Interviewer: An asparagine stands out amid the mostly nonpolar side chains of this site. The target is a replicative helicase loader/inhibitor from Eubacteriales Family XIII. Incertae Sedis, possibly just one domain.

Target sequence: MTKDETAKILAILNAYYPEVAADPLIMINAWHKIFADHNYAVVEQAAMNFAAADSREYPKFPVPGQIKAQVNLLSKTGDSPEELWNIVYKAICNSGYRSQEEFEKLPVCCQTWLGGASALKDLGMTDKEIVNTVTRGQFLKTIGEIKERQEAQEQLPDEVRQALNGALQIGE

Starting minibinder, 83 residues: GLSKKEKKKLKKRIKNLRKDIKFLKEAYSFAMKKYKKEFEEKKKSGDAKKVEKRLKRKENFATFIIKYLEEQLEEAEEELKKN

A model of the two together, with the target as the first chain:
Amino acid sequence: MTKDETAKILAILNAYYPEVAADPLIMINAWHKIFADHNYAVVEQAAMNFAAADSREYPKFPVPGQIKAQVNLLSKTGDSPEELWNIVYKAICNSGYRSQEEFEKLPVCCQTWLGGASALKDLGMTDKEIVNTVTRGQFLKTIGEIKERQEAQEQLPDEVRQALNGALQIGE
Amino acid sequence: GLSKKEKKKLKKRIKNLRKDIKFLKEAYSFAMKKYKKEFEEKKKSGDAKKVEKRLKRKENFATFIIKYLEEQLEEAEEELKKN
């Protein structure tokens, strides 16, 4: 997340929360230091989730730790191509009789890259040298594009996003 | 000079800054109209001093953020023009 994007987050929160006495530039720099290595769309969604669920009697402008807790919940699917590969590689190693269970535990972007539990099983039967070189290289090259496409779909207007995903992900 | 990759990144940043500045100006213009109406109503009830101070601080914060982004946009546009 850039400083420009950090400034935007602070402006959004200023619309929902009481005013702050702190210097805006100091806030931009401090928040940027905490969130610099996070994806903007995740931080924005975390801020919106925190604000929507905020039932405190006297809500104050959030501190970074409150938003970071929400970011950590949303970022559970892995942050970098290398971290995502480590998750997939672990699933490949564990894929003997449990390929369906291991597949279902994977982040959605990794499930999309694999295409199904049978692909995971096939990789489990593949020479580990080939997996760690050729397959890893293909994953690292392509996983970023898949992740970006899925994140772009999540940023669609609410009515469009609901039409694409249906109403089932959120119960009452 | 900038490389082709760096120019593409700079053009994307400029596009995003323009979009974000437009969004924030519209959002704050709408919000401030609403808060100013509330201020005029509360002025009659004797809470005007506190409400005015809060409005000023929120407006100053918003104005600073928009100006900060406008300065970033100007710097980015000047950098692109040099290359």

What surrounds that asparagine?

Designer: The target's N14 lies on a largely helical surface, with D4 and K8 toward one end and the loop residues P18 and E19 toward the other. Two binder helices cover it. The structures are computed rather than measured, as is every verdict on whether binding rises, falls or holds. Each round is compared with the incumbent, the best design so far.

Interviewer: What does L17→F do in the binder's first helix?

Designer: It ranks far worse. Both side chains rest against the target's D4, so the ring finds no new partner, and binder R57 loses touch with the target's E19. The bulk may fit poorly, though the contacts hardly explain so large a drop.

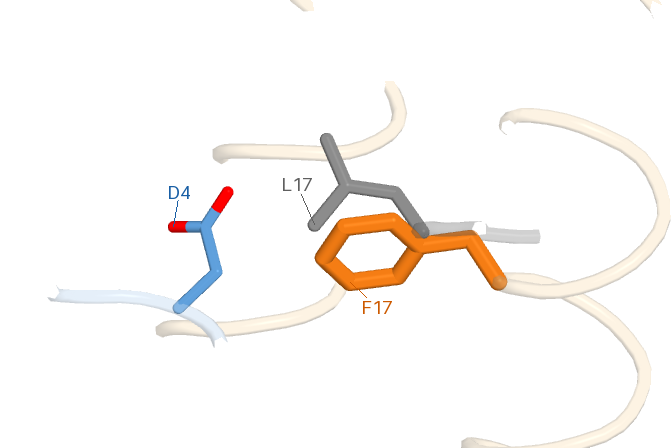
L17→F beside target D4, with the old side chain gray, the new one orange and target residues blue. Throughout, dashed lines are the polar contacts of just the one model drawn; the text follows the consensus of the predictions, so the two can differ.

Interviewer: And Y68→E, in the second helix?

Designer: That is a far poorer predicted binder. The tyrosine lies against the target's A7, L25 and I28, while the glutamate variant has no reliable placement. A charged group probably cannot replace a ring on that greasy patch.

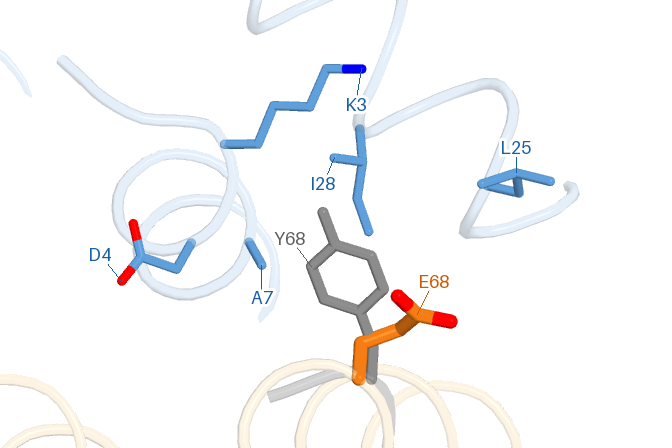
Y68→E with target K3, D4, A7, L25 and I28.

Interviewer: What about I65→W?

Designer: It is expected to reduce affinity. Isoleucine meets the target's A7, A11 and I28. Tryptophan leaves A7, reaches L10 and P24, and hydrogen-bonds to N14, but the binder shifts and its Y28 and K58 each give up a bond to N14. The larger ring seems to displace its neighbours.

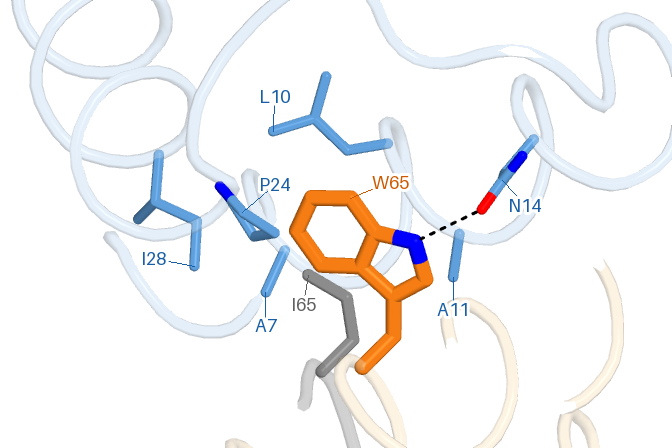
I65→W among target A7, L10, A11, N14, P24 and I28.

Interviewer: Does reversing a charge with E59→K matter?

Designer: The ranking hardly moves. Neither side chain in this second-helix position keeps a contact with the target.

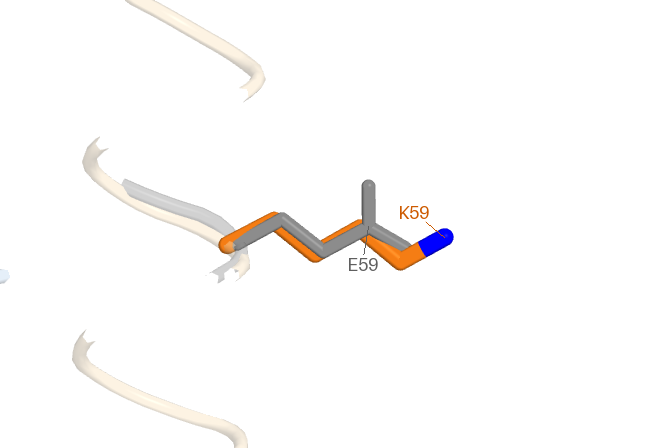
E59→K, with the old binder laid onto the new pose and no target residue near enough to draw.

Interviewer: How does D20→T fare in the first helix?

Designer: Predicted affinity stays about level. Threonine still touches the target's K8 but cannot form aspartate's salt bridge. The pose shifts, binder Y28 lets go of target A11 and N14, and binder L69 gains A7. The bridge appears dispensable.

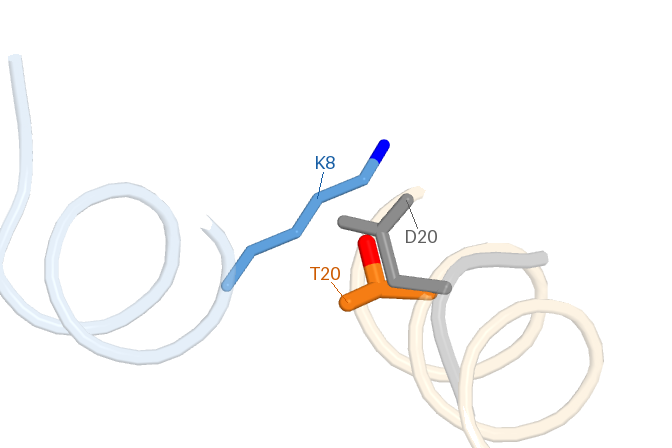
D20→T beside target K8.

Interviewer: And K58→L, in the second helix?

Designer: It ranks better and becomes the incumbent. Lysine hydrogen-bonds to the target's backbone at N14 and Y17, whereas leucine sits against P18. Binder Y35 also reaches P18, and L24 and L69 gain contacts, although Y28, R57 and I65 lose some. Covering proline with nonpolar atoms may pay more than burying a charge that water would readily solvate.

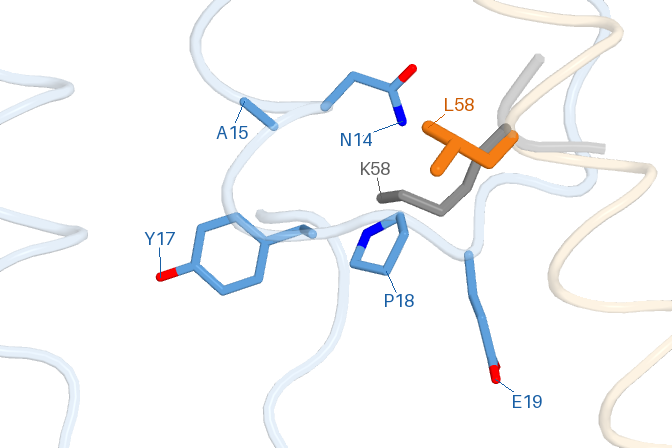
K58→L with target N14, A15, Y17, P18 and E19.

Interviewer: What about D20→T together with M32→F?

Designer: The pair ranks about the same, so neither is kept. Again the salt bridge to target K8 goes while the touch remains. Position 32, in the first helix, has no lasting target contact either way, and binder F23 picks up the target's I12.

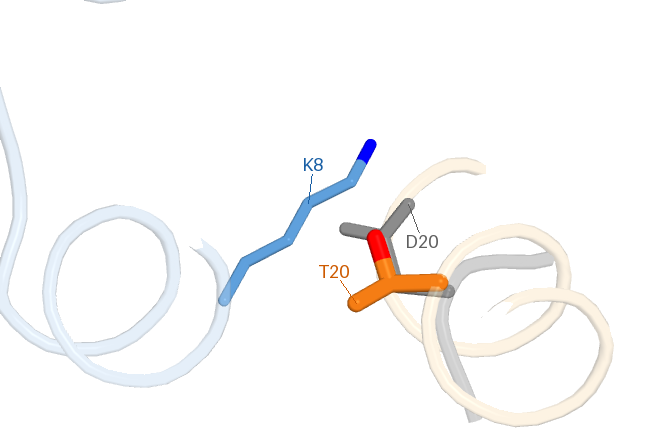
D20→T next to target K8.

Interviewer: How about Y28→F with Q72→F?

Designer: Together they are expected to reduce affinity sharply. Binder Y28 touches the target's A11 and hydrogen-bonds to N14, but F28 holds neither. F72 settles against target D4, which glutamine only grazes. The missing hydroxyl could matter, yet Y28 loses these contacts harmlessly in round five, and a ring beside an acid is also suspect.

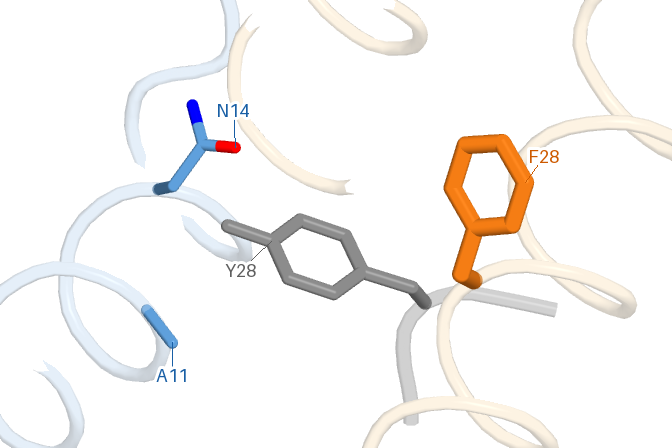
Y28→F with target A11 and N14.

Interviewer: And A27→H with K50→R?

Designer: This is a better predicted binder, and both changes carry forward. Where alanine has no steady partner, histidine reaches from the first helix to the target's I12 and A15 and hydrogen-bonds to the backbone of A11 and I12. In the second helix, R50 just brushes target E19, while lysine has no stable contact. Histidine looks the likelier contributor, but it is never tested alone.

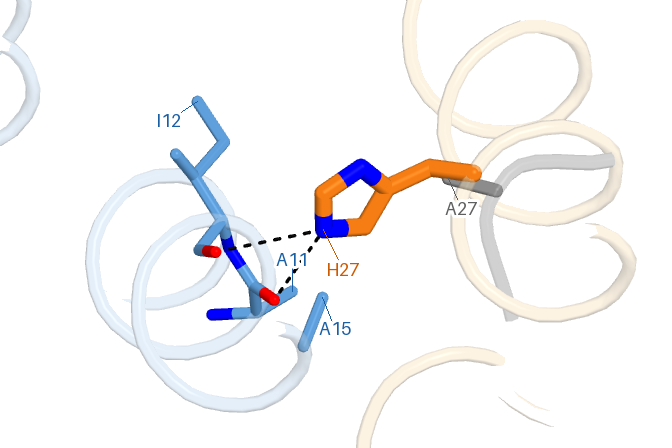
A27→H against target A11, I12 and A15.

Interviewer: What happens with Y35→T, further along the first helix?

Designer: The design ranks much worse. Tyrosine hydrogen-bonds to the target's A15 backbone and leans on P18. Threonine does neither, presumably because it is too short.

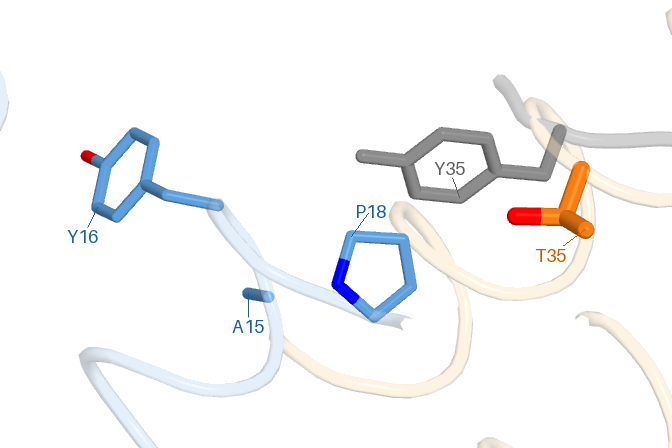
Y35→T with target A15, Y16 and P18.

Interviewer: What of A62→I with Y68→H?

Designer: Predicted affinity falls steeply. In the incumbent, A62 skims the target's N14 and Y68 covers A7 and I28, but the variant cannot be placed with confidence. Isoleucine might crowd N14, or histidine might be too small and polar for the patch.

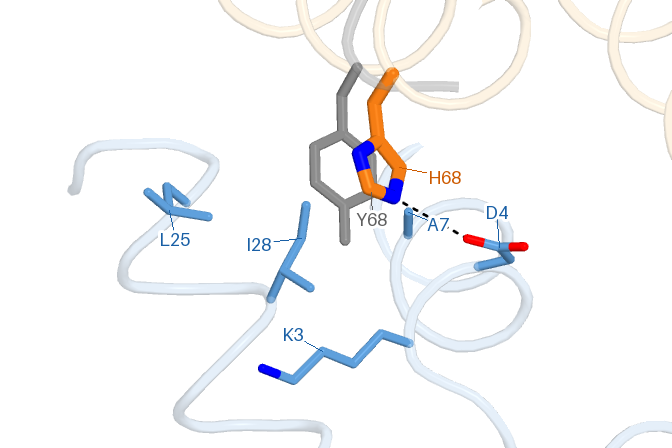
Y68→H with target K3, D4, A7, L25 and I28.

Interviewer: And K9→E, early in the first helix?

Designer: It ranks level with the incumbent. Neither residue engages the target, which is probably why the charge makes little difference.

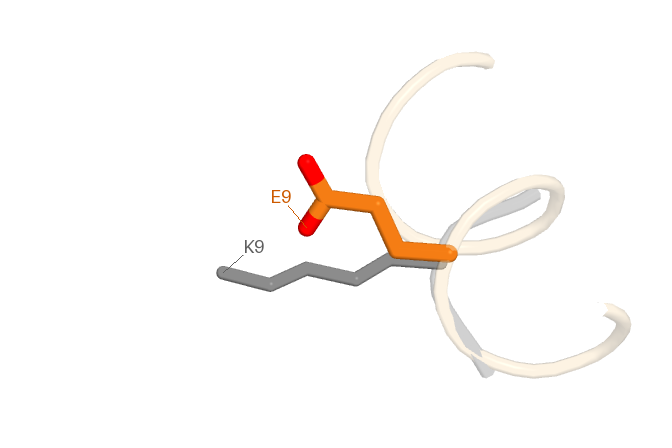
K9→E, with no target residue close enough to show.

Interviewer: How do Y35→F and R54→K fare together?

Designer: Affinity is expected to hold about steady, and the incumbent stays. F35 loses the bond to the target's A15 but keeps P18. K54 gives up arginine's salt bridge to target E19, still touches it and adds P18. Set beside the threonine result, this suggests the ring at 35 matters more than its hydroxyl, although K54 could be compensating.

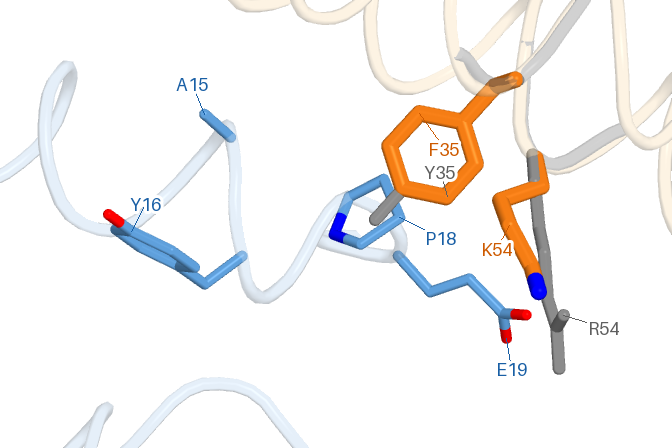
R54→K and Y35→F with target A15, Y16, P18 and E19.

Interviewer: What about L24→E with Y68→F?

Designer: They make a much poorer predicted binder. Binder L24 lies against the target's K8 and A11, and Y68 against A7 and I28, while the variant finds no trustworthy pose. Burying glutamate by A11 could be costly, but the lost tyrosine hydroxyl cannot be ruled out.

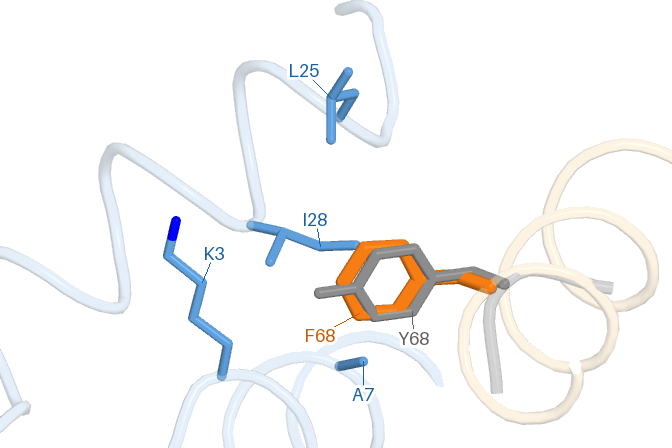
Y68→F with target K3, A7, L25 and I28.

Interviewer: And L17→N with H27→I?

Designer: That ranks worse. N17 replaces leucine's nonpolar contact with target D4 by a hydrogen bond, and binder Q72 also meets D4. I27 merely grazes target A15, giving up histidine's backbone bonds and its hold on I12. That loss is a plausible cause, though the two changes cannot be separated.

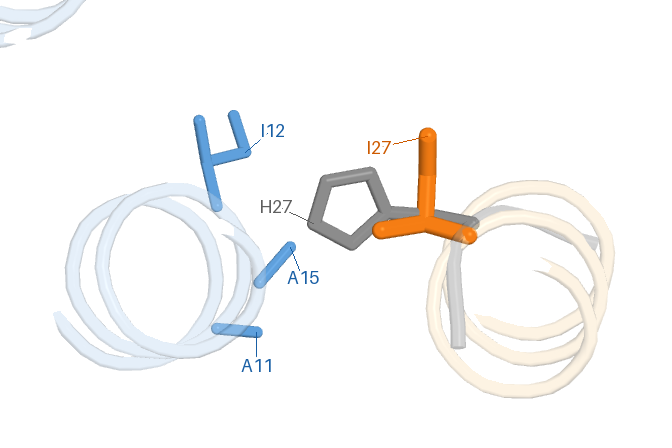
H27→I with target A11, I12 and A15.

Interviewer: What do F61→L and Y68→G do?

Designer: They are expected to reduce affinity greatly. Binder F61 nestles among the target's L10, N14, V20, P24 and M27, with Y68 over A7 and I28. Without both rings, the placement is uncertain. Lost nonpolar surface probably contributes, and glycine can also weaken a helix.

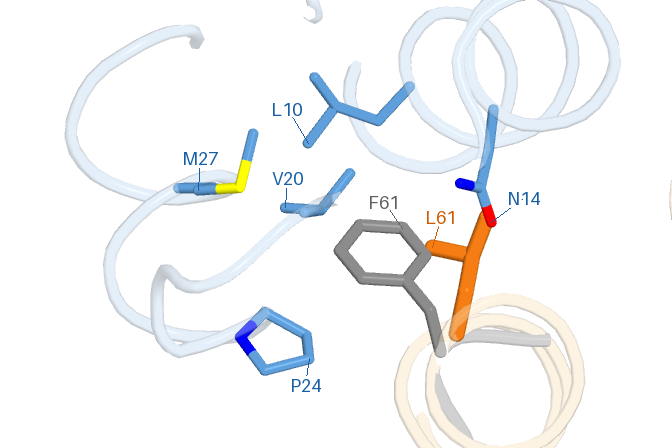
F61→L, with the variant laid onto the earlier design's pose, among target L10, N14, V20, P24 and M27.

Interviewer: Which design comes out best overall?

Designer: The one carrying K58→L, A27→H and K50→R. It ranks far better than the start, and its interface is predicted with confidence.

Final sequence: GLSKKEKKKLKKRIKNLRKDIKFLKEHYSFAMKKYKKEFEEKKKSGDAKRVEKRLKRLENFATFIIKYLEEQLEEAEEELKKN

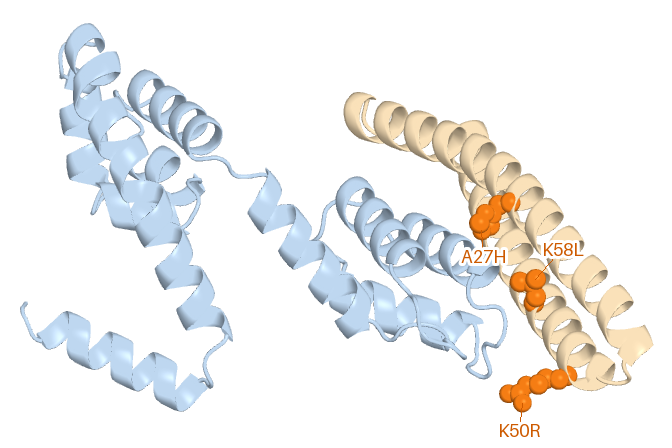
The final complex, with the target pale blue, the binder pale orange and side chains that differ from the start as orange spheres.

Interviewer: So what does this target want from a binder?

Designer: The predictions favor nonpolar cover with side chains sized to fit. On the binder's second helix, that means leucine at 58 against target P18, isoleucine at 65 by I28, and tyrosine at 68 over A7 and I28. Every variant replacing Y68 fares far worse, though only glutamate is tested alone. F61 fills the hollow beside N14, but its contribution is never isolated.

On the first helix, they favor leucine at 17 and an aromatic ring at 35 against target P18. With less certainty, since the evidence comes from paired changes, they favor L24, H27 and Y28 around the target's A11, the last two supplying hydrogen bonds.

The salt bridges from binder positions 20 and 54 look optional, and 9 and 59 tolerate charge reversal. The predictions argue against bulky rings at 17 or 65, a short side chain at 35, and an acid on the nonpolar patch beneath 68.